# Designing a minibinder against a DUF2188 domain-containing protein

The target is a DUF2188 domain-containing protein from Pseudomonadota.

Target sequence: MPTEQIGQYEIEYSGVQLADGKEWTAHVAIFGPSHNPMHRNSIFPEQRISVEHTYPSQQEAEAEGRRFAMEKVEEHGR

Starting binder sequence: SERELEELNNDAWFEAESVEDRLRIYLEKARRGGFSKRRALRVAAFLAEHLPEEVARELRRHIEEARRA

Nothing here has been measured in an assay: the structures and all effects on binding are a model's predictions.

## Binder helix 2 and the contact face of helix 1

What happens when binder Gly33, which sits in helix 2 and has no lasting contact with the target, changes to Ala? The mutation is computed to be neutral, and the starting design remains the running best. Ala33 makes no lasting contact either. Alanine generally suits a helix better than glycine does, but any such benefit seems too small to matter here.

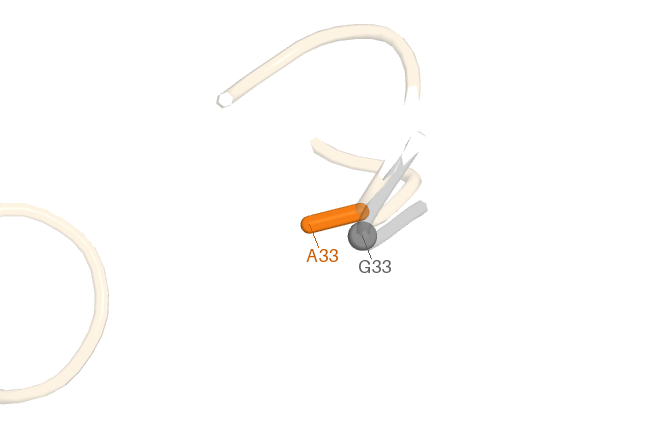
Gly33 to Ala, with the old residue in gray and the new one in orange; target residues are blue in close-ups, but none is near enough to appear here. Each close-up shows one of several predicted models, with close polar atoms joined by dashes; some don't hold up in repeat predictions, and the text doesn't count them.

Binder Glu15, in helix 1, also lacks a regular partner on the target, so what does Glu15 to Lys do? This step is computed to be strongly unfavorable. The model can no longer place the binder with confidence. Direct contacts do not explain the result, although reversing a charge could disturb longer-range electrostatics within the binder or between the proteins.

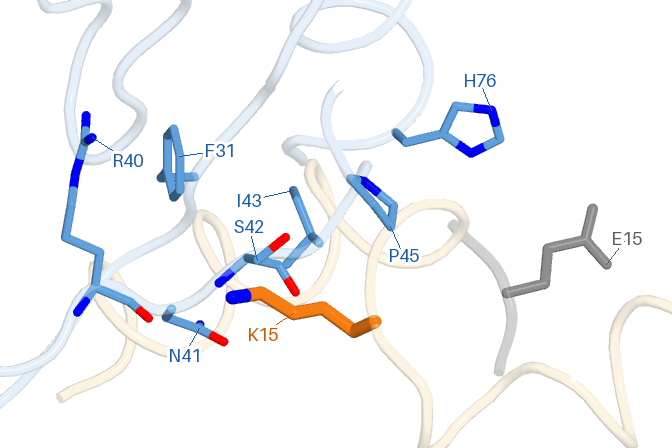
Glu15 to Lys, laid onto the earlier design's pose, with target residues including Arg40, Ile43 and His76.

Binder Asn10, in helix 1, lies against the target's Phe44 and Phe68. How does Asn10 to Val fare beside those aromatic rings? It is computed to be strongly unfavorable, and no reliable bound arrangement emerges. Valine is more hydrophobic, but it branches at the beta carbon, right next to the backbone. That shape may fit both the helix and the available space poorly.

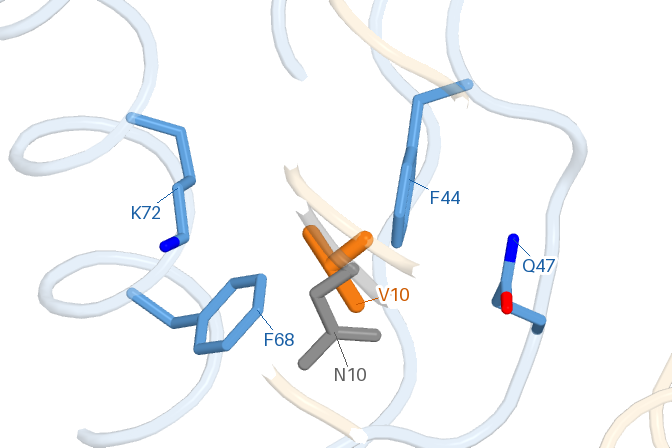
Asn10 to Val, with target Phe44, Gln47, Phe68 and Lys72.

A helical turn away, binder Glu6 rests on target Ser50 and Val51 and hydrogen bonds to their backbone. What follows from Glu6 to Lys? The change is computed to be unfavorable, and the binder's position becomes uncertain. A carboxylate can accept hydrogen bonds from backbone NH groups, whereas lysine's charged amine only donates them, so the mutation probably removes an attachment to this target loop.

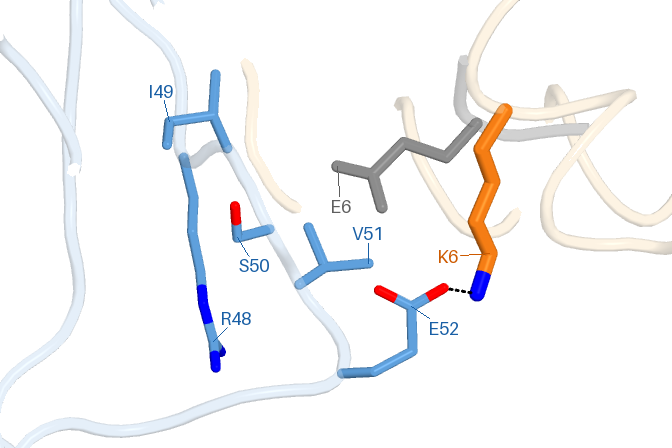
Glu6 to Lys, beside the target stretch from Arg48 to Glu52.

What about an uncharged side chain against the same Ser50 and Val51, with binder Glu6 to Met? This too is computed to be unfavorable, with no dependable placement of the binder. Methionine has the reach of glutamate but lacks its carboxylate, which suggests that lysine's positive charge is not the whole problem.

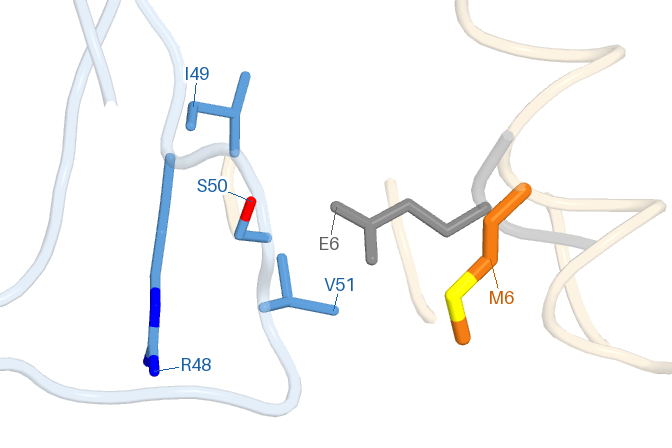
Glu6 to Met, with target Arg48, Ile49, Ser50 and Val51.

Further along helix 1, binder Trp13 lies on target Phe44 and Pro45. How does the interface respond to Trp13 to Ile? The computed effect is unfavorable, and the model is unsure how the proteins meet. Isoleucine keeps the position hydrophobic, but it probably cannot replace the broad, flat indole surface, a good partner for phenylalanine and proline rings.

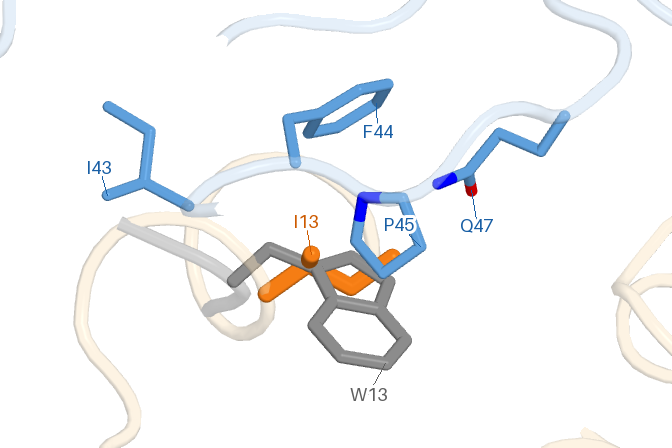
Trp13 to Ile, with target Ile43, Phe44, Pro45 and Gln47.

## Around the target's Ile43 and the helix bearing Lys72

Binder Arg22, in helix 2, has no persistent target contact in the running best. What comes of Arg22 to Trp? The step is computed to be unfavorable. Trp22 finds no steady partner, and a backbone hydrogen bond between binder Arg3 and target Glu52 disappears. The bulky ring may shift how the binder sits, though the contacts offer no direct explanation.

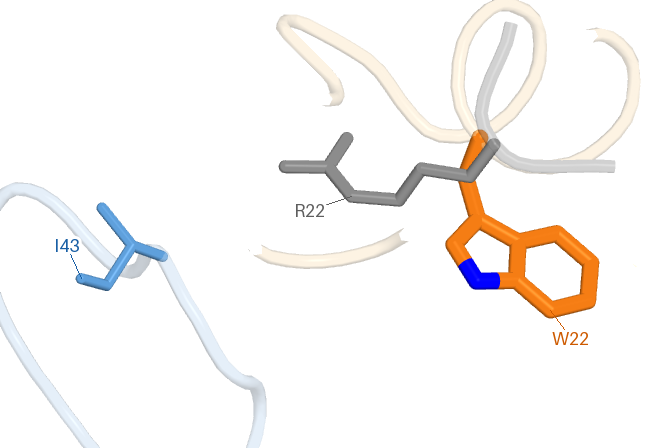
Arg22 to Trp, with target Ile43.

Binder Asp11, in helix 1, forms a salt bridge with target Lys72 but also sits near the like charge of target Glu75. Where does the balance fall for Asp11 to Tyr? The mutation is computed to be strongly unfavorable, leaving no trustworthy model of the complex. Tyrosine removes attraction and repulsion together. The salt bridge may be the more important of the two, or the ring may be too large for the site.

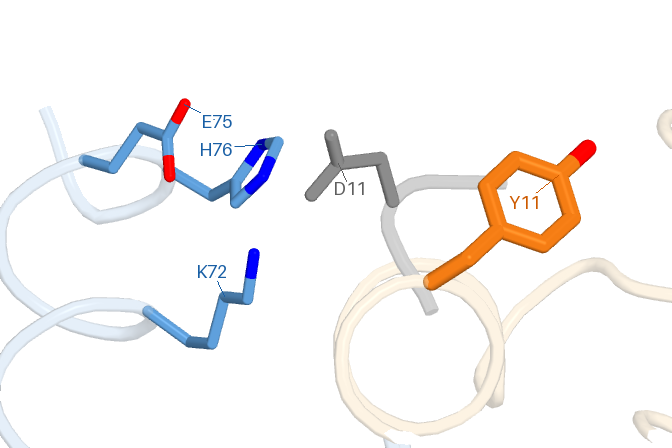
Asp11 to Tyr, laid onto the earlier design's pose, with target Lys72, Glu75 and His76.

Binder Phe14 reaches from helix 1 in among target Ile30, Ile43, Phe44, Lys72 and His76, where a strand, a loop and a helix meet. What is the effect of Phe14 to Val? It is computed to be strongly unfavorable, and the model cannot settle on a bound position. Valine is probably too short to fill the largely nonpolar space that the phenyl ring occupies.

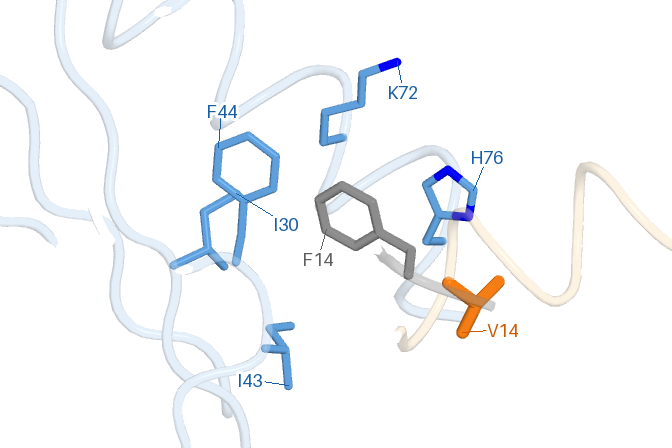
Phe14 to Val, laid onto the earlier design's pose, with target Ile30, Ile43, Phe44, Lys72 and His76.

## Nonpolar surfaces at the target's Val51 and Ile30

In helix 3, binder Leu47 leans on target Val51. What does Leu47 to Ile, which rearranges the same atoms, do to the design? The swap is computed to be strongly unfavorable, with the binder's placement left in doubt. Moving the branch toward the backbone may spoil the fit against Val51 or disturb the packing of the binder's own helices. Equal size does not make two residues interchangeable.

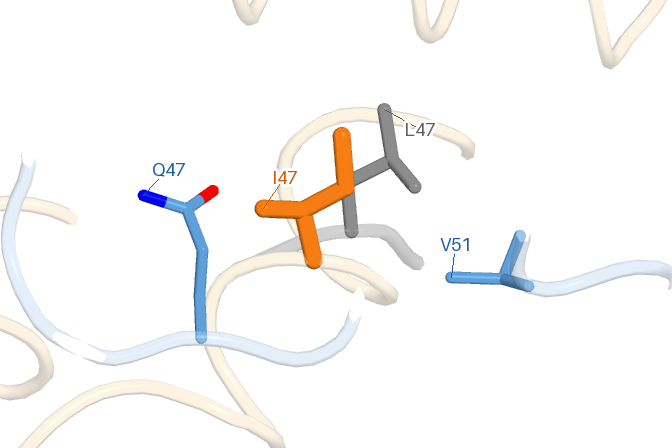
Leu47 to Ile, with target Gln47 and Val51.

Back at the site formed by target Ile30, Ile43, Phe44, Lys72 and His76, how does binder Phe14 to Ile compare with the running best? Like valine, isoleucine is computed to be strongly unfavorable, and it yields no convincing complex. Both are smaller than phenylalanine and beta-branched, so the site appears to need the ring's size or shape as well as its hydrophobicity.

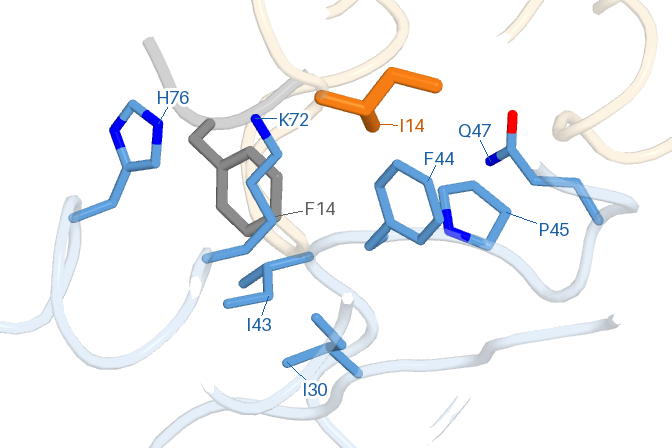
Phe14 to Ile, laid onto the earlier design's pose, with target residues including Ile30, Ile43, Phe44, Lys72 and His76.

## The target loop from Gln47 to Glu52

Binder Glu6 both touches target Ser50 and Val51 and bonds to their backbone, so what does Glu6 to Leu bring? The result is computed to be unfavorable, and the starting design is still the running best. The bound geometry is again uncertain. Lysine, methionine and leucine all offer nonpolar surface, but none reproduces glutamate's hydrogen bonds, the likeliest common cause of their results.

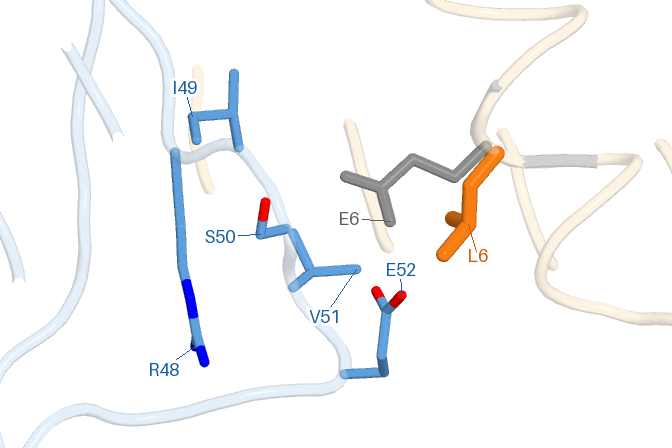
Glu6 to Leu, beside the target stretch from Arg48 to Glu52.

Near the start of helix 1, binder Glu2 sits close to another negative charge, target Glu52. What happens with Glu2 to Phe? The mutation is computed to be favorable, and this variant becomes the running best.

Phe2 lies against target Val51 and Glu52, and binder His50 now reaches Val51 too. Meanwhile, binder Arg3 loses its backbone hydrogen bond to Glu52, and binder Glu6 stops pressing on Val51 while keeping its hydrogen bonds. The gain plausibly comes from trading charge repulsion for nonpolar contact, though this step cannot separate the two effects.

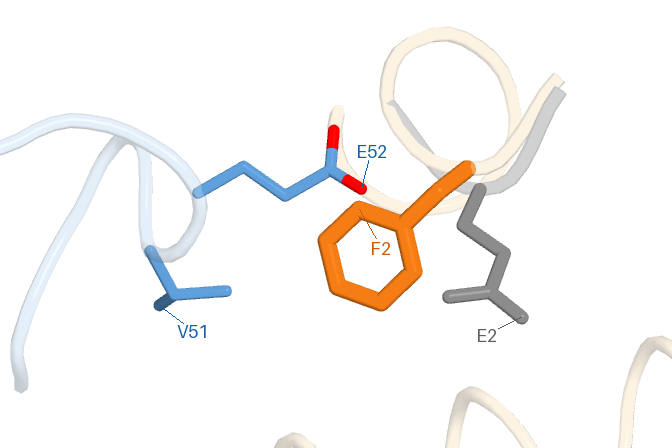
Glu2 to Phe, with target Val51 and Glu52.

With Phe2 carried forward, binder His50 in helix 3 touches target Arg48 and Val51. How does His50 to Asp fare? It is computed to be about neutral, so the running best keeps histidine. Asp50 still touches Arg48, but no salt bridge appears despite their opposite charges. Target Val51 loses contact with binder positions 50 and 46 and regains it with Glu6. These changes may roughly cancel.

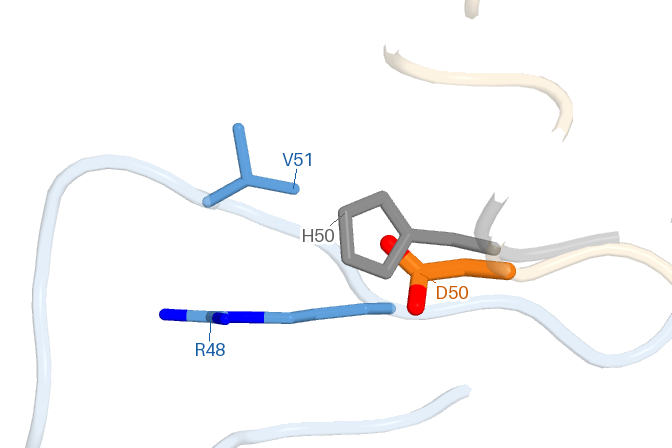
His50 to Asp, with target Arg48 and Val51.

Binder Asn9, in helix 1, makes no consistent contact with the target. What does Asn9 to Phe change? This step is computed to be favorable, and Phe9 joins Phe2 in the running best. The new ring only grazes target Gln47, which hardly explains the gain. Asparagine is a relatively poor helix former, so its replacement may steady the helix that carries much of the interface.

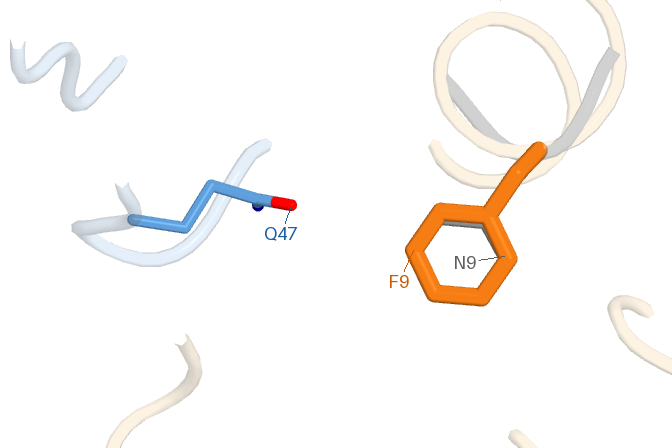
Asn9 to Phe, with target Gln47.

## The target loop from Ile43 to Pro45

In the current running best, binder Arg22 just brushes target Ile43. What is the outcome of Arg22 to Met? It is computed to be favorable, and Met22 is carried forward with both new phenylalanines. Met22 has no lasting target contact, and binder Pro52 loses its contact with target Pro45, so the interface does not account for the improvement. Perhaps a slim, flexible, uncharged chain settles against the binder's own helices in a way that neither arginine nor the bulky tryptophan tried earlier can.

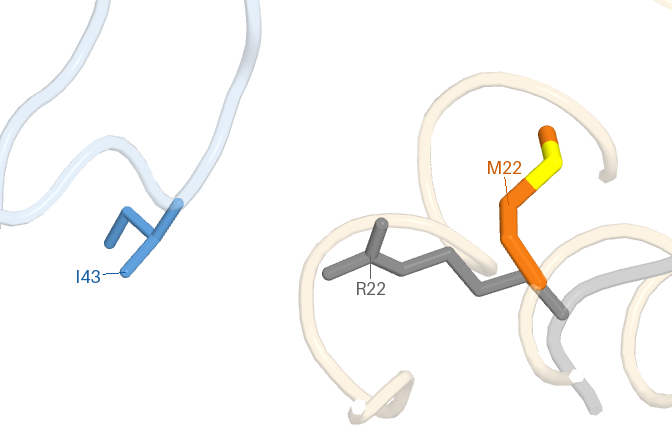
Arg22 to Met, with target Ile43.

Binder Trp13 still rests on target Phe44 and Pro45. In this setting, what does Trp13 to Val do? The mutation is computed to be strongly unfavorable, and tryptophan stays. Val13 touches Phe44 but no longer reaches Pro45. Binder Pro52 regains contact with Pro45, and binder Glu7 is no longer close to the like charge of target Glu75, but these shifts evidently do not compensate. As with isoleucine, a small, beta-branched side chain probably covers too little of the loop.

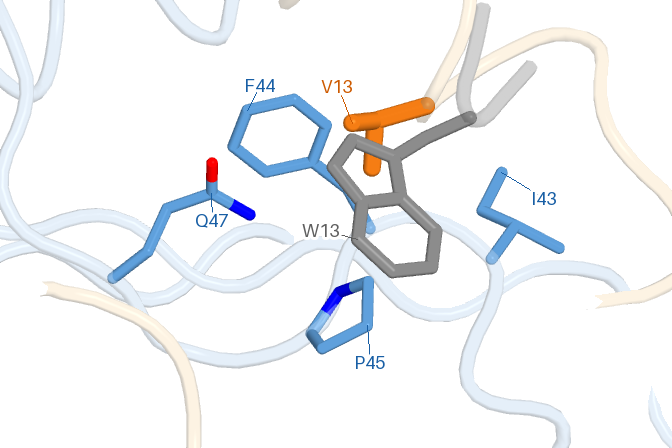
Trp13 to Val, with target Ile43, Phe44, Pro45 and Gln47.

## The interface as a whole

The best design of the series carries Glu2 to Phe, Asn9 to Phe and Arg22 to Met. It is computed to be far more favorable than the start, and its interface is predicted with confidence.

Final binder sequence: SFRELEELFNDAWFEAESVEDMLRIYLEKARRGGFSKRRALRVAAFLAEHLPEEVARELRRHIEEARRA

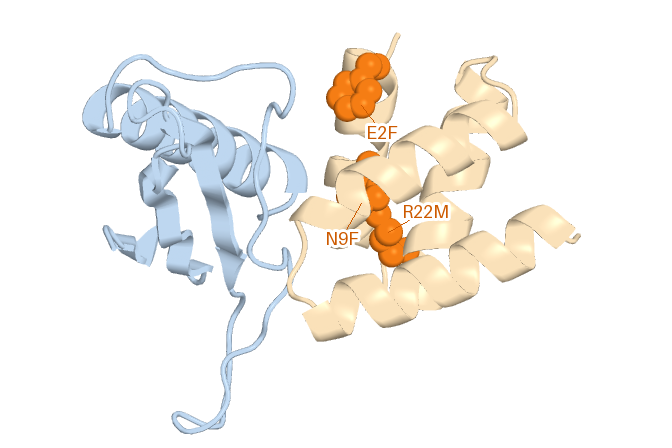
The final complex, with the target in pale blue, the binder in pale orange and the side chains that differ from the start as orange spheres.

What, then, does this target want from a binder? The predictions favor a helix that presents large aromatic rings: Phe14 among target Ile30, Ile43, Phe44, Lys72 and His76, and Trp13 across target Phe44 and Pro45. They also favor particular polar residues on that helix. Glu6 hydrogen bonds to the backbone of target Ser50 and Val51, and Asn10 fits against target Phe44 and Phe68. Asp11 pairs with target Lys72 and, in the final design, hydrogen bonds to target His76. Binder Glu7 also pairs with Lys72, though no step tests it.

Around target Val51, the predictions favor nonpolar cover from binder Phe2 and Leu47, alongside Phe46 and His50, the last of which tolerates aspartate. At the margins they prefer Phe9 and Met22, for reasons the contacts leave open. They weigh against small, beta-branched replacements for Trp13 or Phe14, valine at binder position 10, isoleucine at 47 and tryptophan at 22. They also disfavor the tested replacements of the acidic residues at binder positions 6, 11 and 15, while at position 2, beside target Glu52, the acidic side chain is the one to avoid.